The binder covers a surface of a TIGR02646 family protein from Gammaproteobacteria where strands, a short helix and neighbouring loops present aromatic and aliphatic side chains, bordered by charged ones. It is a 73-residue minibinder that meets this surface with two helices and a short strand. All structures and effects described here come from computation, and none has been measured.

Target sequence: MQNGFCVYCESVAIKGNGHIEHFFHKGQKTDGSTPYKHLTFNWTNLFGCCGLSSSNTCGHYKDREGKNGPGQYNANDIIKPDIDDPKLFLNFLDTGVIEVKTGLTPHEQKRAEETLRVLNLALLNGARKTQIDIFKQELKELEELSHSLNDDTLQREIDIIKEKVCTQEYQSAVLGALF

Starting binder sequence: LRDFGGALIPDDAYDRLFDLVMRARRGSRPGSWPKLTPAEQRDAREALAELKAELGEVEPEAERIEAERRAAQ

The predicted pose of the binder on its target:
């Protein structure tokens, strides 16, 4: 059984340190309207997300009003986890930084930029780098043994490492930076 | 009571939903994470429908309590 991960940042999300994320949040508009209230129990609007109400990334940051949150944004400009593939928008660098891919249309670039800003994902550069460095060392050790392996065996060993990555935090960052 | 997208729901209902969502939505990125079977997806949607029905009996009281909290601030 694999651990549950935040849909946005892929940190571990568990009872006591995680929450149910509403992608289209009900949000109290200045005019008192609640344009997304009808989506509260809509399955396509619900995701698992990291953090407690004081968290400064991901769903709690996204929904925070005032200077301690992202300010105004259009929910349709955020990459939606069940229909969008983040690999089409984002590059994951081995420094832990996430950057917007080149060659995007203006609209795709806006969506990538707003996703990074509104979820405050840059705050996790260090955490992603730590995880990347762990697997970078494993790959370095495999490379040192590679002279004694045939190509098929080497590829199988690489695939075993990739499978391990997919059981741990920040898997998209590790896969993107190293594979 | 615990906040669920602006609705207040019982803590145990929230915990059941959290477990359901985390199991059903483990990396719901296309092609990246395991998908639920059709039966598991049906069970998830049924659990949501049952919870929504339960809240129809609780929501008026929860909204009254919240209105009293706001008036006291």
């Amino acid at each position: 059984m694999q651990n549950g991960f935040c849909v946005y940042c892929e940190s571990v999300a568990i009872k006591g340190n995680g929450h149910i994320e509403h992608f289209f949040h009900k949000g109290q508009k200045t005019d008192g309207s609640t344009p997304y209230k009808h989506l509260t129990f809509n399955w396509t609007n619900l995701f698992g997300c990291c953090g407690l109400s004081s968290s400064n990334t991901c769903g709690h940051y996204k929904d925070r009003e005032g200077k301690n949150g992202p300010g105004q944004y259009n929910a349709n400009d955020i990459i939606k986890p069940d229909i969008d593939d983040p690999k089409l928008f984002l590059n994951f660098l081995d420094t832990g930084v996430i950057e917007v891919k080149t060659g995007l249309t203006p609209h795709e670039q806006k969506r990538a930029e707003e996703t990074l800003r509104v979820l405050n994902l840059a705050l996790l550069n260090g955490a992603r780098k730590t995880q990347i460095d762990i697997f970078k060392q494993e790959l370095k050790e495999l490379e040192e043994l590679s002279h004694s392996l045939n190509d098929d065996t080497l590829q199988r060993e690489i695939d075993i490492i990739k499978e391990k990555v997919c059981t741990q935090e920040y898997q998209s960052a590790v896969l993107g930076a190293l594979f | 009571l615990r906040d669920f997208g602006g609705a207040l729901i019982p803590d145990d209902a929230y915990d059941r939903l959290f477990d359901l969502v985390m199991r059903a939505r483990r990396g719901s990125r296309p092609g990246s994470w395991p998908k639920l079977t059709p039966a598991e997806q049906r069970d998830a949607r049924e659990a949501l429908a049952e919870l929504k029905a339960e809240l129809g009996e609780v929501e008026p009281e929860a909204e009254r309590i919240e209105a009293e909290r706001r008036a006291a601030q």

At the outset, binder Phe4 rests against target Ile20, His22, Thr40, Phe41 and Leu46. The binder's first helix sets Phe18 against target Ile14, Lys15, Gly18, His19 and Ile20, while its second helix covers target Phe41, Trp43 and Leu46. Each variant is made from, and compared with, the parent sequence, meaning the best design so far.

In silico, swapping arginine 2 to histidine, glycine 5 to glutamate and proline 30 to tyrosine should leave affinity about the same. Binder Glu5 forms hydrogen bonds with target His25, Lys26 and Thr40, and Tyr30 reaches from its loop to target Leu175, but binder Phe18 loses target Lys15. The extra contacts bring no net benefit, and the parent sequence stays.

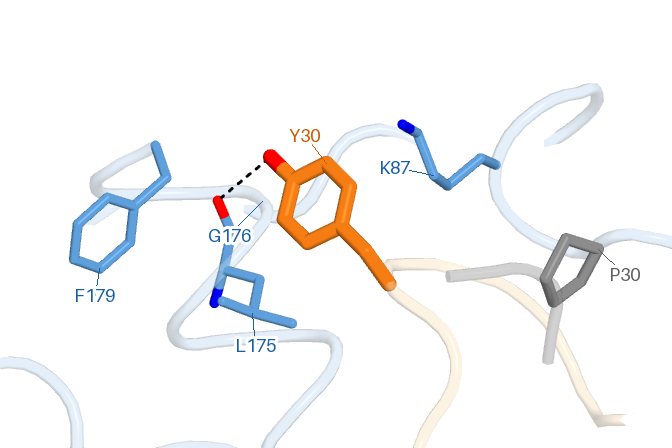
Proline 30 to tyrosine near target Lys87, Leu175 and Phe179, with the old side chain gray, the new one orange and target residues blue. Here and below, any dashes link polar atoms that lie close in one sampled model; the text follows the consensus of the predictions, so the two can differ.

As for phenylalanine 4 to glutamine, phenylalanine 18 to tryptophan and leucine 51 to phenylalanine, the binder is predicted to end up binding worse. All three original residues sit against the target, Leu51 touching its Phe41. The variant cannot be placed reliably, so no single swap can be blamed, and none is kept.

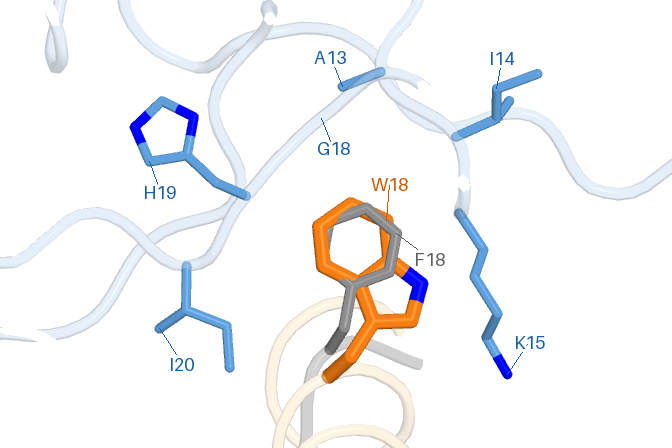
Phenylalanine 18 to tryptophan, with target Ile14, Lys15, His19 and Ile20.

The proline 34 to alanine form of the binder is expected to grip the target about as tightly. Neither residue makes lasting contact from this loop position, and the parent sequence is retained.

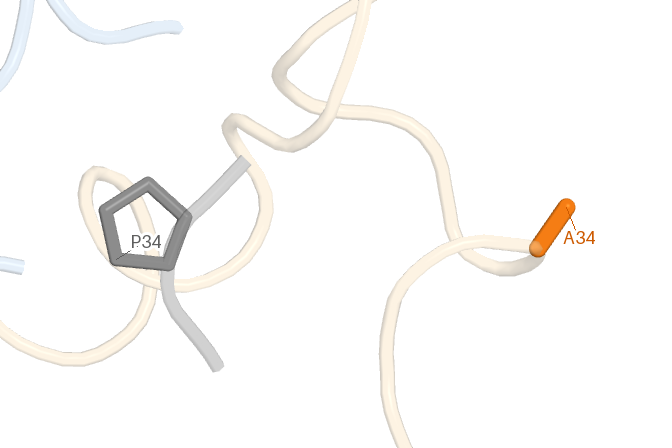
Proline 34 to alanine, with no target residue near enough to draw.

The phenylalanine 4 to histidine swap reduces predicted affinity and is discarded. The original ring fills a largely nonpolar patch from the binder's first strand, whereas the variant has no dependable pose. Histidine is smaller and more polar, which suggests that this site needs hydrophobic bulk as well as a flat ring.

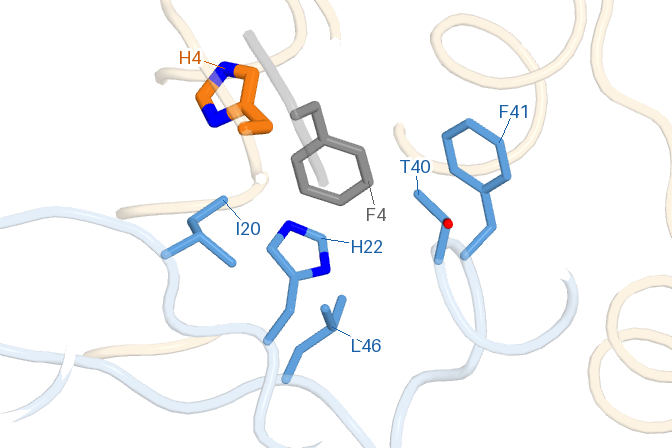
Phenylalanine 4 to histidine among target Ile20, His22, Thr40, Phe41 and Leu46.

With proline 34 changed to leucine, the modelled binder binds much as before. The larger side chain also finds no stable partner on the target, and the swap is not adopted.

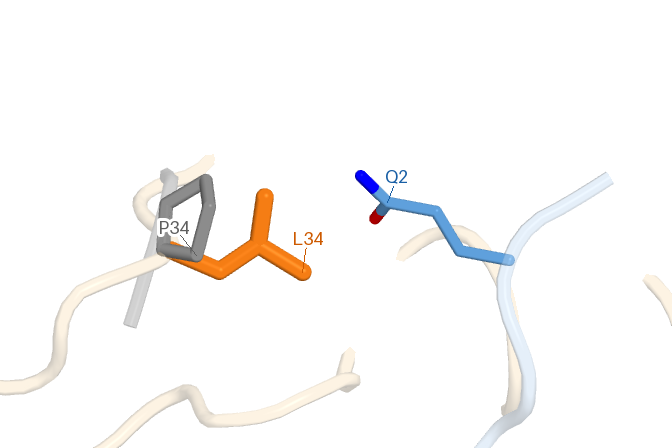
Proline 34 to leucine, with target Gln2.

In silico, arginine 26 to lysine should make little difference to affinity. In the loop after the first helix, arginine grazes target Gln2 and Asn3, and lysine only Gln2. The positive charge is preserved, and a new backbone hydrogen bond from binder Gly31 to target Ser172 brings no evident gain. The parent sequence stands.

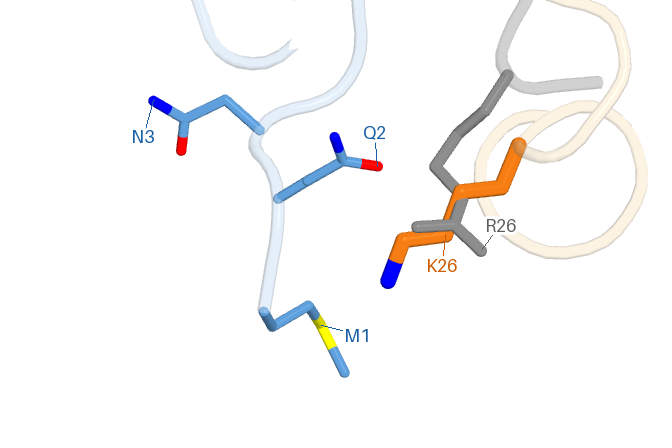
Arginine 26 to lysine beside target Met1, Gln2 and Asn3.

As for alanine 7 to glycine, the binder is computed to bind about as well as before. Alanine in the second strand merely brushes target Lys26, so its methyl group probably contributes little. The swap is not carried forward.

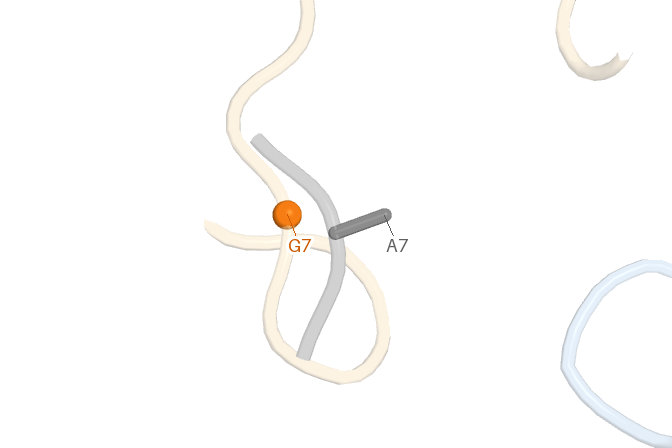
Alanine 7 to glycine, with no target residue in drawing range.

The arginine 25 to lysine form is predicted to grip the target more tightly and becomes the parent sequence. From the end of the first helix, both side chains lie against target Trp43 and Phe47 and hydrogen-bond to the Leu46 backbone, but lysine also bonds to the Trp43 backbone. Binder Ser28 and Pro30 additionally engage target Glu10 and Asp82, respectively. The gain may reflect both an ammonium group suited to backbone carbonyls and a better-seated loop.

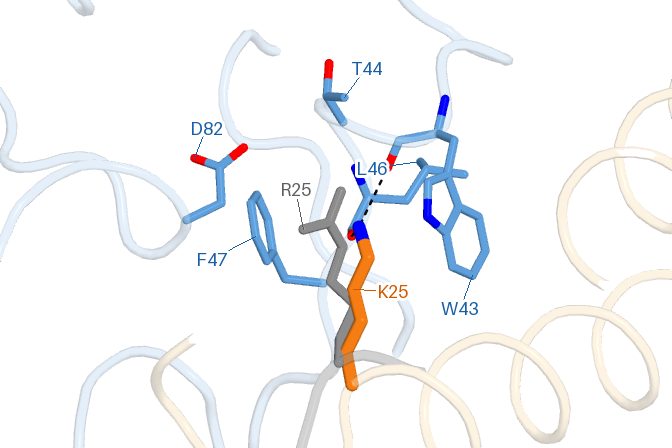
Arginine 25 to lysine, with target Trp43, Leu46, Phe47 and Asp82.

Swapping phenylalanine 18 to methionine, arginine 26 to lysine and glutamate 59 to glutamine reduces computed affinity, so the variant is dropped. Binder Met18 keeps target Gly18, His19 and Ile20 but misses Ile14 and Lys15. Lys26 lacks the hydrogen bond that arginine makes to target Gln2 in this parent sequence, and Gln59 has no lasting contact. Losing the broad ring is a plausible cause, though it is not isolated.

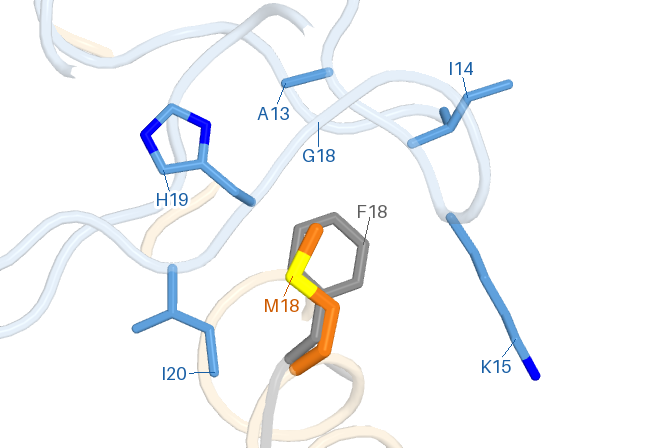
Phenylalanine 18 to methionine, with target Ile14, Lys15, Gly18, His19 and Ile20.

With alanine 7 changed to valine, lysine 25 to arginine and arginine 26 to threonine, the binder is expected to bind more readily, and all three swaps are kept. Restored Arg25 now bonds to the backbones of target Trp43, Thr44, Leu46 and Gly48 and forms a salt bridge with Asp82, despite the target's nearby Lys80. Binder Thr26 trades target Gln2 for a hydrogen bond to the Phe5 backbone, while Val7 makes only glancing contact. Since arginine earlier fared worse than lysine at position 25, its value seems to depend on its neighbours.

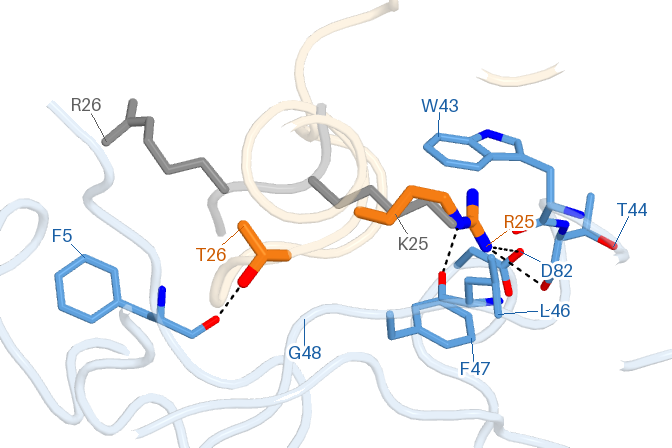
Lysine 25 to arginine and arginine 26 to threonine, with target Phe5, Trp43, Thr44, Leu46, Gly48 and Asp82.

In silico, threonine 26 to glutamate should lower affinity, and it is rejected. The bond to the target Phe5 backbone disappears, leaving glutamate skimming Gln2 and Asn3, and binder Arg25 loses target Thr44 and Gly48. A carboxylate cannot donate a hydrogen bond as a hydroxyl can, which may unsettle this stretch.

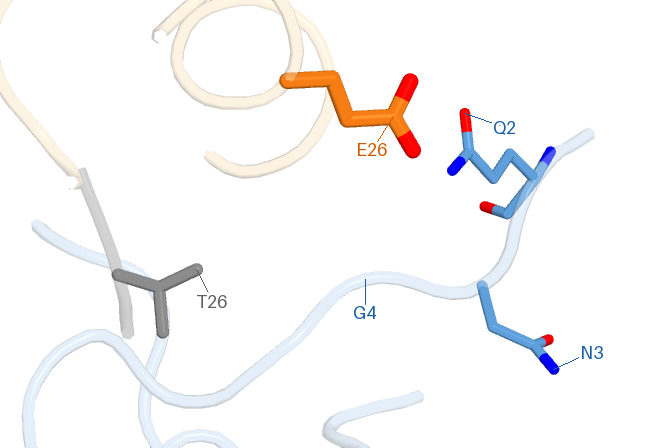
Threonine 26 to glutamate near target Gln2, Asn3 and Gly4.

As for aspartate 12 to glutamate, the binder is predicted to end up binding better, and the swap joins the parent sequence. Neither residue holds the target from this first-helix position, so direct contacts do not explain the result. Any effect may be indirect, as binder Ser28 gains hydrogen bonds to target Glu10 and Ser172, and glutamate generally favors helices more than aspartate does.

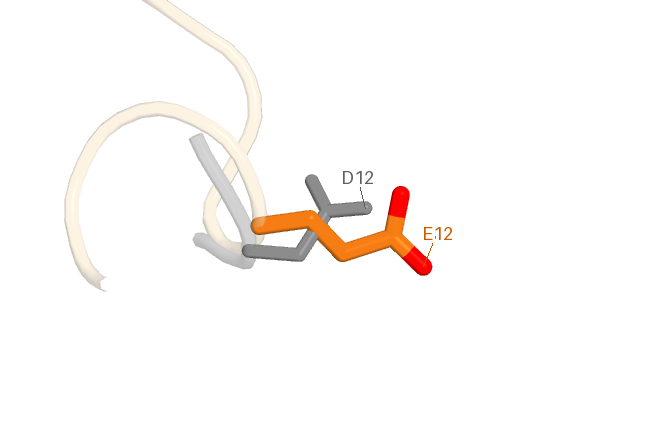
Aspartate 12 to glutamate, with no target residue close enough to show.

The form combining aspartate 19 to glutamate, threonine 26 to arginine and proline 60 to alanine is modelled to grip more tightly and becomes the parent sequence. Position 26 leaves target Gly48 and hydrogen-bonds to Gln2. The pose shifts, bringing binder Val7 onto target Phe41 and taking binder Val21 and Ala24 off target Trp43. Glu19 and Ala60 make no persistent contact but might stabilize their helices; the three contributions cannot be separated.

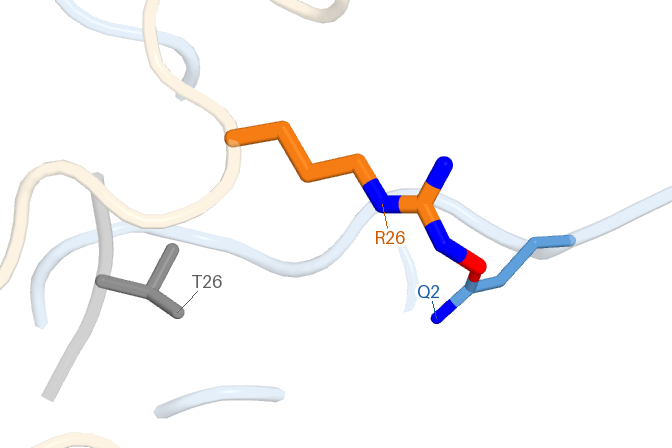
Threonine 26 to arginine beside target Gln2.

The arginine 26 to phenylalanine swap sharply reduces predicted affinity and is discarded. The ring settles against target Phe5 and gives up the bond to Gln2, while binder Leu51 loses target Trp43. This loop position appears to prefer a polar hydrogen-bond donor, consistent with the lysine, threonine and glutamate variants.

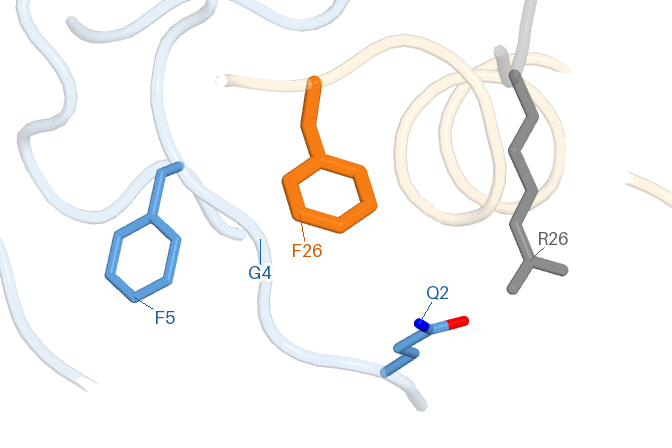
Arginine 26 to phenylalanine, with target Gln2, Gly4 and Phe5.

With phenylalanine 18 changed to methionine, arginine 25 to glutamate and glutamate 59 to lysine, the binder is expected to bind less readily, and the parent sequence stays. Met18 again misses target Ile14 and Lys15. Glu25 replaces arginine's network with a bond to the target Gly48 backbone and may be repelled by Asp82, whereas Lys59 still touches target Phe41. Either of the first two swaps could account for the decline.

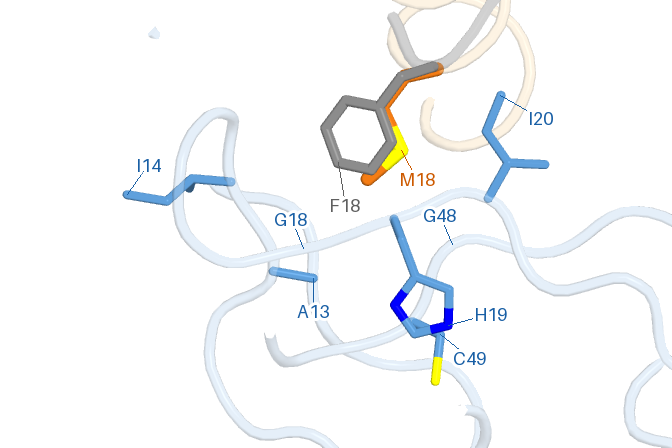
Phenylalanine 18 to methionine, with target Ile14, Gly18, His19 and Ile20.

In silico, arginine 25 to glutamine should leave affinity essentially unaltered, and it is not adopted. Glutamine forgoes the salt bridge to target Asp82 and the contacts around Trp43, instead bonding to the target's Phe5 and Gly48 backbones and leaning on its Val7. The positive charge thus seems dispensable when other backbone hydrogen bonds are available.

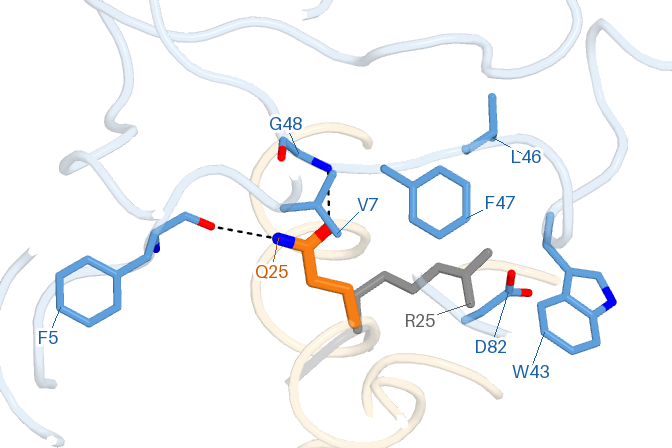
Arginine 25 to glutamine, with target Phe5, Val7, Trp43, Gly48 and Asp82.

As for proline 34 to alanine together with glutamate 57 to isoleucine, the binder is computed to end up binding better, and both swaps are kept. Position 34 loses its contact with target Cys166, and position 57 in the second helix engages the target neither before nor after, so contacts leave the gain unexplained. Ala34 alone was neutral, but in a different parent sequence, so Ile57 cannot safely take the credit.

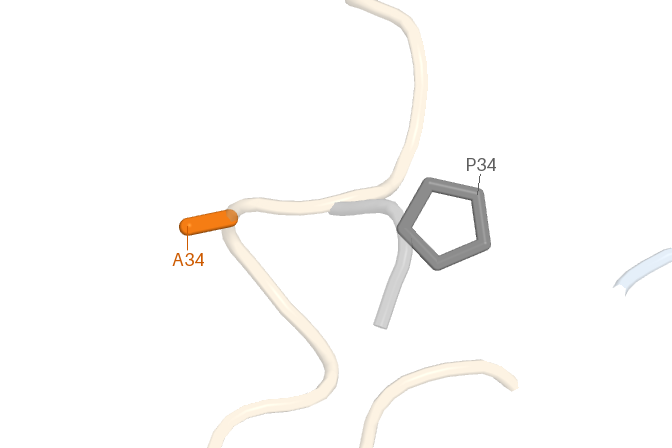
Proline 34 to alanine, with no target residue near enough to appear.

This variant is the best design overall, with a confidently modelled interface and far better predicted binding than the start. It carries Val7, Glu12, Glu19, Ala34, Ile57 and Ala60, while positions 25 and 26 have returned to arginine.

Final binder sequence: LRDFGGVLIPDEAYDRLFELVMRARRGSRPGSWAKLTPAEQRDAREALAELKAELGIVEAEAERIEAERRAAQ

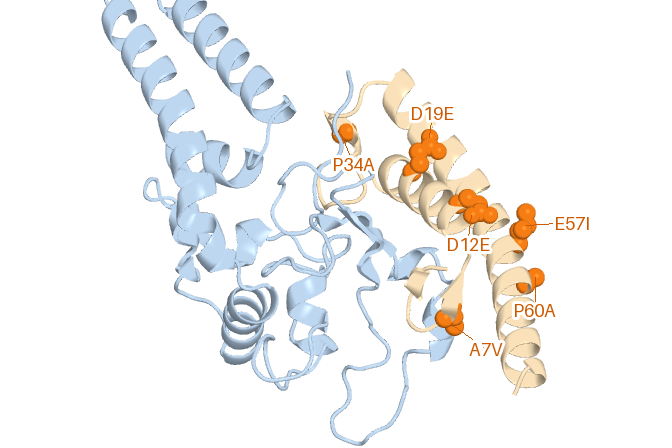
The whole final complex, with the target pale blue, the binder pale orange and side chains that differ from the start as orange spheres.

The predictions favor a binder that keeps phenylalanine at positions 4 and 18, both against target Ile20, and covers target Phe41, Trp43, Leu46 and Phe47 with aliphatic residues such as Val21, Leu48, Leu51 and Leu55. Around this core, binder Tyr14 bonds to the target Ile20 backbone, and binder Asp15 and Arg29 pair with target Lys15 and Glu10. Position 25 suits a long hydrogen-bond donor that reaches the target backbone, whether arginine, lysine or glutamine, and position 26 a polar donor such as arginine. Helix-favoring residues outside the interface may also help. The predictions disfavor histidine at position 4 and glutamate or especially phenylalanine at position 26. Replacing Phe18 or making position 25 acidic also looks unfavorable, although that evidence comes only from combined swaps.